# Designing a minibinder against lactoylglutathione lyase

The target is lactoylglutathione lyase from Paenibacillus, possibly a single domain of it. Its binding site combines strands and loops, with hydrophobic side chains lying among charged ones.

Target sequence: MEYKRVKYIENIQIPVRNLEQSVSWYEQHLGFRLKGYGNDSLAFLQLNETSHINLWQTDDDTTINFSRNGELMPAFVMVTEHMDRLHEDLRKGEATIVRYSDEGFAKGLTFLDPNGNVLLVLEYKG

Starting binder, 88 residues: SEGDTPAEKEVKKKRALRLLQGRAWWFAQEHPEKSEEISELALAVVDRFNLDVDFDEIEAFLNSDITVDEFLEFLRELKAELEALEAQ

Modelled complex:
């Protein structure tokens, strides 16, 4: 068996201000499925067999974002095959959309969850 | 590369395309003044991408420390190569 120091990324941890509100938002808008609660401050969500997130309720304004040249950046990137529909559904759900662009080779959608976490979804052409 | 099955070539093709589209996305975000040219060239390459190019060479380049100008020249050269293959 080959020595692999790290086998895979188990999940991404996301700070949230209101756990149950955020679970509902991630289920409704991004299609995650609640697997269960670890405690009063922790929810386990799954998108597919390999894509998992944990939502951690916090009592502060912390986000997953990092700053680069004064601009808030998403900590991770997601992919869709239904960008136009996702964009319209997020717009109708009154999500804060930062930018939506079609570059030909890909479409990109940057938006916020209810907690101010910056999210990026791409749709690759082809 | 020599000896790859058609299925292995399709995997390499998809991996190379995703690397190319990823570098194009971030170069375009970081260089707004060049974004139209990046997008035009990247789209042209994506639309013509096929099994006859050297995927290993393309991946090696895309994983290296390159400037936006080096990326643009790479796209121009790859587009020209793909157009020449299409004309055969």

All structures and binding outcomes here are computational estimates, and none has been measured.

The binder starts with two helices on the site. From helix 1, Trp25 lies against target Glu103, Phe105, Lys107, Gly108 and Leu122, while Trp26 meets target Met73 and Leu120. From helix 2, Asp47 forms a salt bridge with target Lys125. Each candidate makes replacements in the baseline, the best binder so far.

## Candidate 1

Do glutamine in place of Leu43 and lysine in place of Leu51 damage binding?

Prediction: They do; modelled binding suffers, and the baseline stays.

On helix 2, Leu43 rests against target Gly104 and Lys125. Glutamine gains a hydrogen bond to the target's Phe105 backbone but loses the lysine contact, which may matter more. Loop position 51 makes no lasting contact either way.

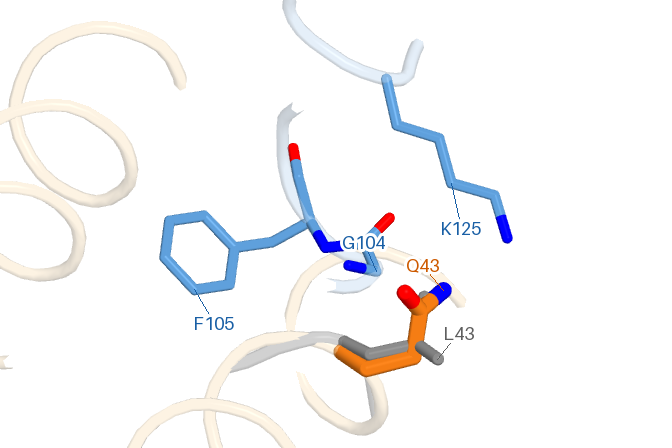
Glutamine (orange) in place of Leu43 (gray), with target Gly104, Phe105 and Lys125 in blue. These views use one predicted model apiece and draw its polar contacts as dashes; only those that persist from model to model count as bonds in the text.

## Candidate 2

Is binding preserved with phenylalanine in place of Ala24 and lysine in place of Leu43?

Prediction: No, it is expected to fall sharply, and neither replacement is kept.

Ala24, on helix 1, sits against target Phe105, where a large ring may not fit. Lysine at 43 could repel target Lys125. The candidate has no reliable modelled position, so both explanations are inferences.

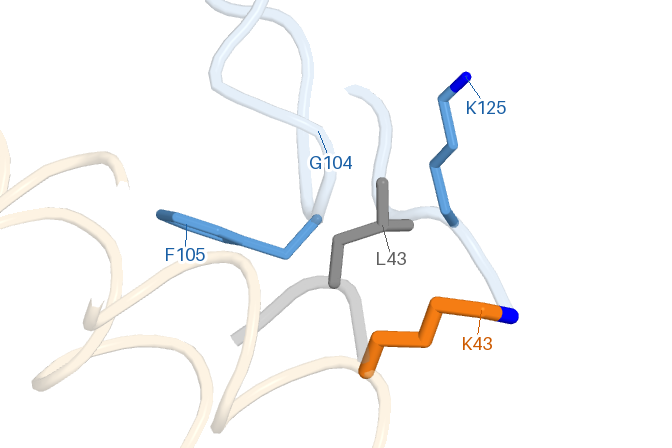
Lysine in place of Leu43, with target Gly104, Phe105 and Lys125.

## Candidate 3

Gain, loss or no change from valine in place of Ala24 and aspartate in place of Trp25?

Prediction: A large loss in computed binding. The baseline stands.

The binder can no longer be placed with confidence. Aspartate removes tryptophan's broad packing surface and would bring negative charge near target Glu103, while valine may crowd target Phe105.

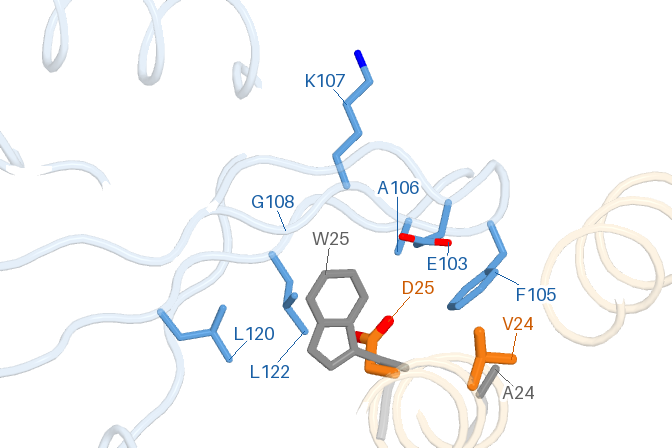
Aspartate in place of Trp25 and valine in place of Ala24, overlaid on the baseline pose near target Glu103, Phe105 and Leu122.

## Candidate 4

Do valine in place of Trp26, phenylalanine in place of Ala42 and leucine in place of Val46 loosen the binder's hold?

Prediction: Yes, the modelled hold is far weaker, and all are discarded.

No dependable pose emerges. Valine probably cannot cover target Met73 and Leu120 as Trp26 does. On helix 2, Ala42 touches target Phe105 and Val46 touches target Lys125, so larger side chains there may clash.

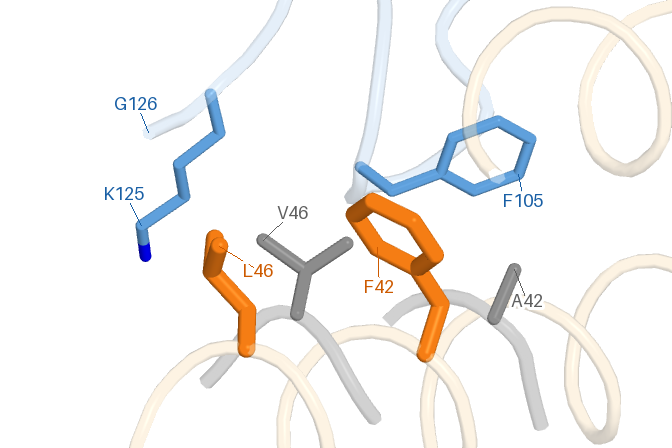
Leucine in place of Val46 and phenylalanine in place of Ala42, with target Phe105, Lys125 and Gly126.

## Candidate 5

Is binding damaged by alanine in place of Gln21 and glutamine in place of Glu30?

Prediction: It is; computed binding suffers badly, so the baseline remains.

On helix 1, Gln21 hydrogen-bonds to the target backbone at Phe105 and Lys125, and Glu30 forms a salt bridge with target Arg68. Alanine cannot make those bonds, and glutamine lacks the charge. The new arrangement is uncertain, and either loss could be responsible.

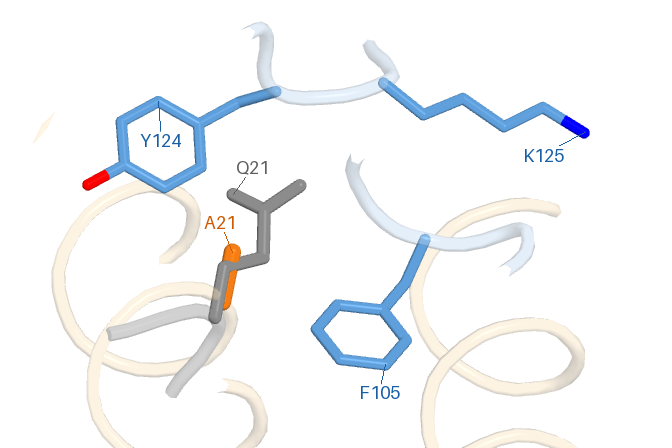
Alanine in place of Gln21, with target Phe105, Tyr124 and Lys125.

## Candidate 6

Does binding survive phenylalanine in place of Ala24 and serine in place of Trp25?

Prediction: No, expected binding is greatly reduced, and neither carries forward.

Serine is probably too small to span the target surface from Glu103 to Leu122, and phenylalanine may crowd target Phe105. With no trustworthy pose, this reasoning rests on the baseline's contacts.

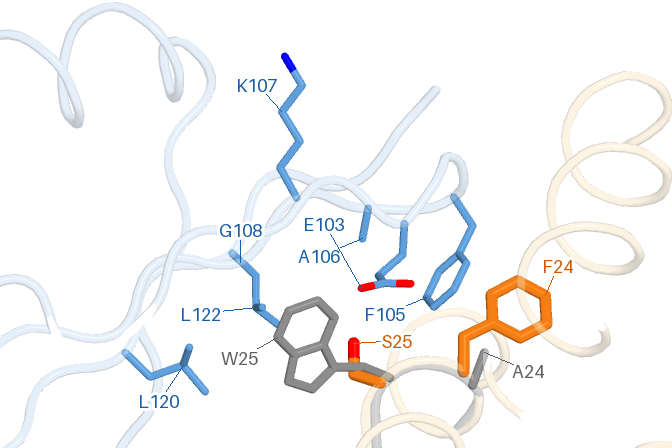
Serine in place of Trp25 and phenylalanine in place of Ala24, overlaid on the baseline pose near target Glu103, Phe105 and Leu122.

## Candidate 7

Gain, loss or no change from lysine in place of Arg18, glutamate in place of Ala24 and aspartate in place of Glu30?

Prediction: A large computed loss. The baseline is unchanged.

The binder's placement is unresolved. Arg18, against target Tyr124 and Gly126, and Glu30, paired with target Arg68, both become shorter but keep their charges. Glutamate beside the target's nonpolar Phe105 looks harsher, though its effect is not isolated.

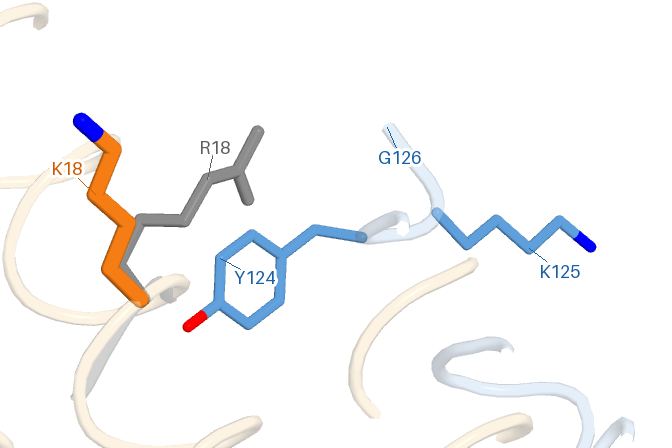
Lysine in place of Arg18, overlaid on the baseline pose with target Tyr124, Lys125 and Gly126.

## Candidate 8

Might arginine in place of Lys13, histidine in place of Gly22 and tyrosine in place of Lys34 weaken the hold?

Prediction: No, the modelled hold becomes firmer. This is the new baseline.

Gly22, on helix 1, only grazes target Tyr124, whereas histidine lies against it and forms a hydrogen bond. That probably explains the gain, since positions 13 and 34 have no stable target contact, although they could act indirectly. Binder Trp25 meanwhile loses touch with target Phe105.

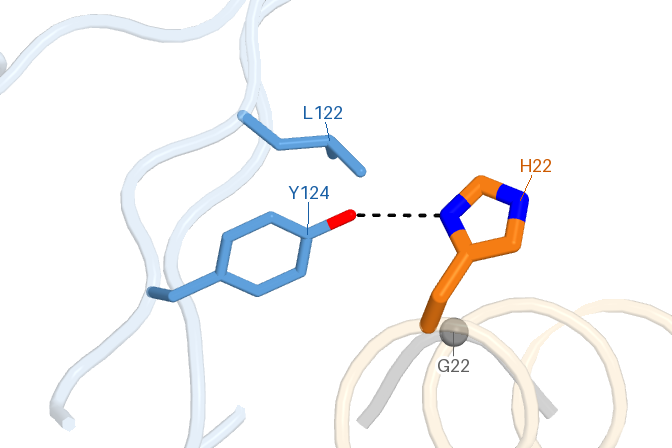
Histidine in place of Gly22, with target Leu122 and Tyr124.

## Candidate 9

Do valine in place of Leu17 and histidine in place of Leu43 harm binding?

Prediction: They do; computed binding declines, and both are dropped.

Leu17, on helix 1, rests on target Gly126, which the shorter valine scarcely reaches. Histidine at 43 keeps target Lys125 but loses Gly104. Leucine seems to fill both spaces better.

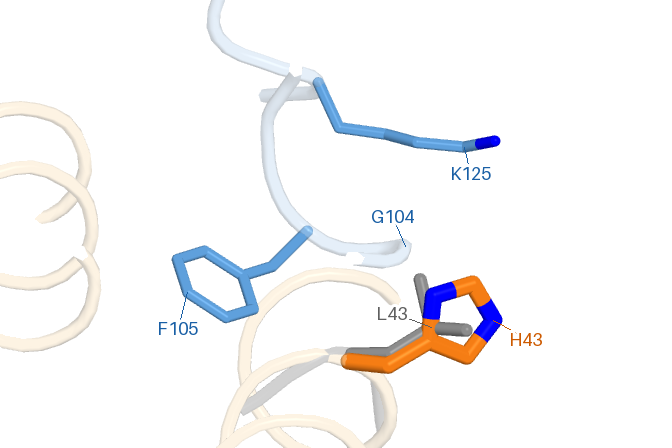
Histidine in place of Leu43, with target Gly104, Phe105 and Lys125.

## Candidate 10

Is binding preserved with arginine in place of Gln29, aspartate in place of Glu33 and lysine in place of Tyr34?

Prediction: Yes, modelled binding is essentially preserved. The baseline stays.

In this baseline, Gln29 only brushes target Glu103. Arginine forms a salt bridge with target Glu71 but approaches target Arg99, so attraction and repulsion may cancel. Loop positions 33 and 34 make no lasting contact, and binder Trp25 regains target Phe105.

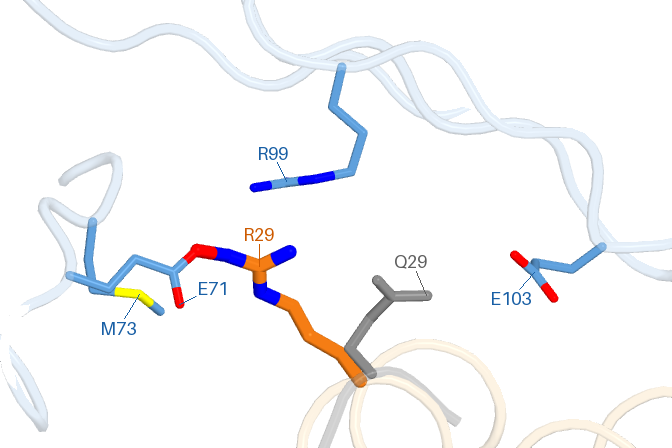
Arginine in place of Gln29, with target Glu71, Met73, Arg99 and Glu103.

## Candidate 11

Gain, loss or no change from tyrosine in place of Leu17 and glutamine in place of Glu30?

Prediction: A loss in expected binding, so neither is kept.

Tyrosine gives up the packing on target Gly126 and hardly meets target Lys125. Neutral glutamine reduces the salt bridge with target Arg68 to a glancing contact. Both plausibly contribute.

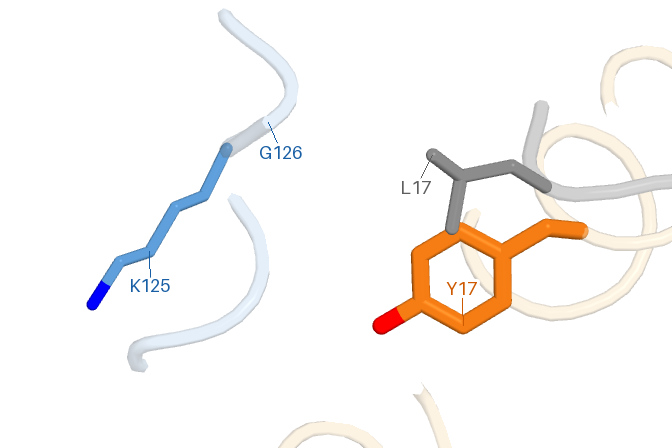
Tyrosine in place of Leu17, with target Lys125 and Gly126.

## Candidate 12

Do valine in place of Arg18 and asparagine in place of Ser39 reduce the binder's hold?

Prediction: Yes, the computed hold is greatly reduced. The baseline stands.

Valine may be too short to reach target Tyr124 as Arg18 does. Ser39, on helix 2, hydrogen-bonds to target Glu103 and touches target Phe105, a fit that asparagine could disturb. No reliable pose shows which happens.

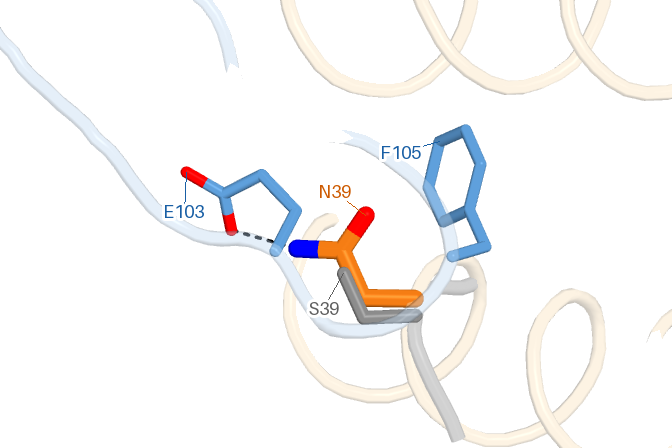
Asparagine in place of Ser39, with target Glu103 and Phe105.

## Candidate 13

Do glutamate in place of Gln29 and alanine in place of Ser39 damage binding?

Prediction: They don't; modelled binding is stable, and the baseline is retained.

Glutamate mirrors the earlier arginine, pairing with target Arg99 while nearing the like-charged target Glu71. Alanine loses serine's hydrogen bonds but still touches target Glu103 and Phe105. Binder Trp25 adds contact with target Phe105 and Ala106, which may compensate.

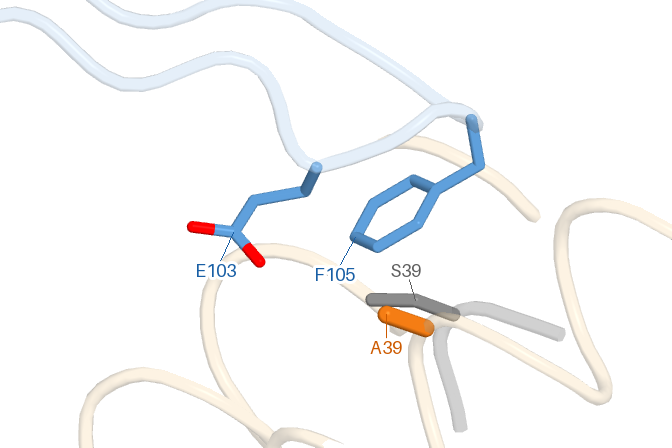
Alanine in place of Ser39, with target Glu103 and Phe105.

## Candidate 14

Is binding preserved with leucine in place of Ala28 and aspartate in place of Glu30?

Prediction: Computed binding is preserved and improved. Both enter the baseline.

Ala28, on helix 1, has no stable contact, but leucine reaches target Glu103 and Phe105. This added packing is the likelier cause, as aspartate simply maintains the salt bridge with target Arg68. Binder Trp25 gains target Ala106, while binder Ser39 loses target Phe105 and its bond to the Glu103 side chain.

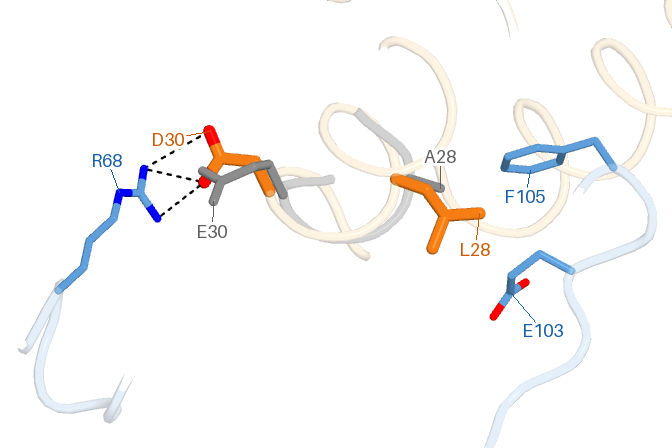
Leucine in place of Ala28 and aspartate in place of Glu30, with target Arg68, Glu103 and Phe105.

## Candidate 15

Gain, loss or no change from arginine in place of Ser39 and tyrosine in place of Ile66?

Prediction: A gain in modelled binding, and both carry forward.

Ser39 bonds to the backbone of target Glu103. Arginine instead lies along that residue and pairs with its negative charge. This probably drives the gain, since loop position 66 has no steady contact before or after.

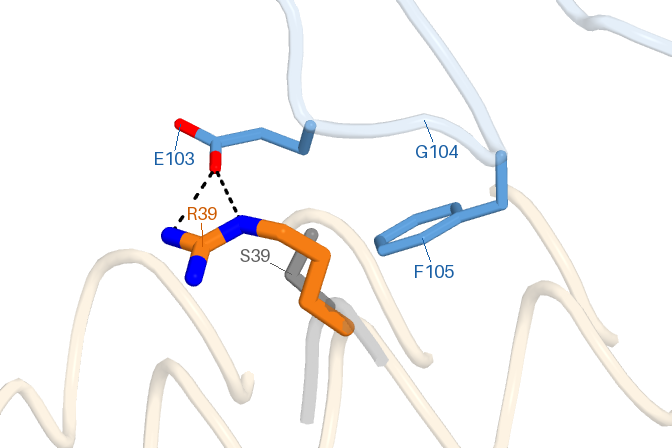
Arginine in place of Ser39, with target Glu103, Gly104 and Phe105.

## Candidate 16

Might lysine in place of Leu28, phenylalanine in place of Ala42 and serine in place of Leu43 loosen the hold?

Prediction: Yes, the expected hold is far weaker. None is kept.

The binder finds no convincing position. Lysine would add charge and phenylalanine bulk beside target Phe105, while serine would shrink the surface offered to target Gly104 and Lys125.

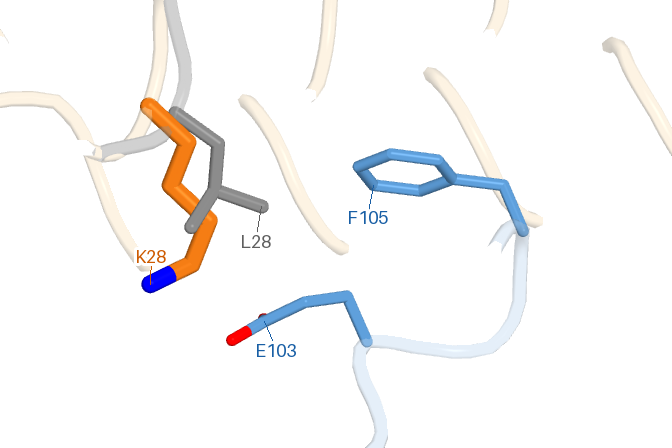
Lysine in place of Leu28, with target Glu103 and Phe105.

## Candidate 17

Do valine in place of Arg39 and proline in place of Val46 damage binding?

Prediction: They do; computed binding suffers severely, and the baseline stays.

Valine touches target Glu103 but cannot form the salt bridge. Proline still meets target Lys125, yet may distort helix 2. Wider changes fit that idea: binder Leu17 loses target Gly126, binder Leu43 loses target Lys125, and binder Gln21 shifts a backbone hydrogen bond from target Gly126 to Phe105.

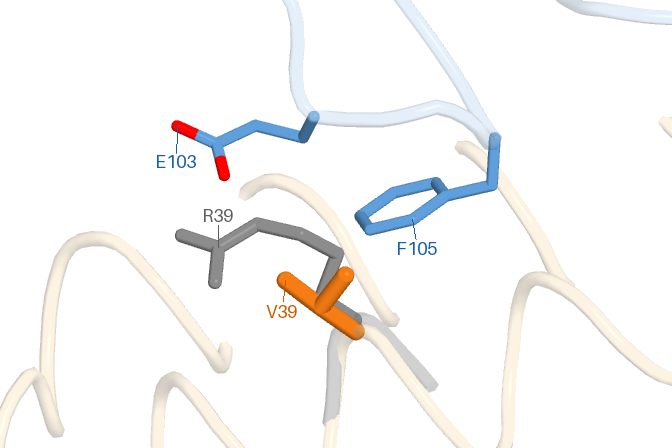
Valine in place of Arg39, with target Glu103 and Phe105.

## What this target wants

The best design is candidate 15, predicted to bind far better than the start, with a confidently modelled interface. Its new residues are Arg13, His22, Leu28, Asp30, Tyr34, Arg39 and Tyr66.

Final binder: SEGDTPAEKEVKRKRALRLLQHRAWWFLQDHPEYSEEIRELALAVVDRFNLDVDFDEIEAFLNSDYTVDEFLEFLRELKAELEALEAQ

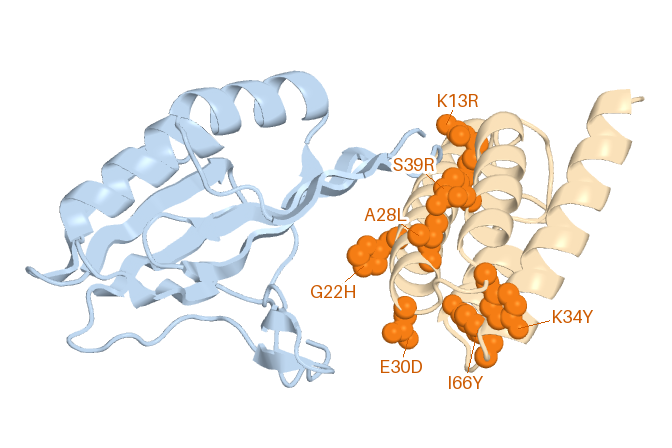
The final complex, with the target pale blue, the binder pale orange and side chains that differ from the start as orange spheres.

The predictions favor large aromatics at binder positions 25 and 26, covering target Leu122, Leu120 and Met73. Around target Phe105, they favor small alanines at 24 and 42 and a longer leucine at 28. The target's tail, Tyr124 to Gly126, is met by binder Leu17, Arg18, Leu43 and Val46, with hydrogen bonds from Gln21 and His22.

Opposite charges complete the modelled interface: an acid at binder position 30 for target Arg68, arginine at 39 for target Glu103, and the untested Asp47 for target Lys125. Neither charge shows a benefit at 29, between target Glu71 and Arg99.

Because replacements always come in groups, individual preferences remain inferences. The predictions argue against enlarging the two alanines, shrinking the tryptophans, making position 43 polar, neutralizing position 30, shortening the side chains that reach the target's tail, or putting proline into helix 2.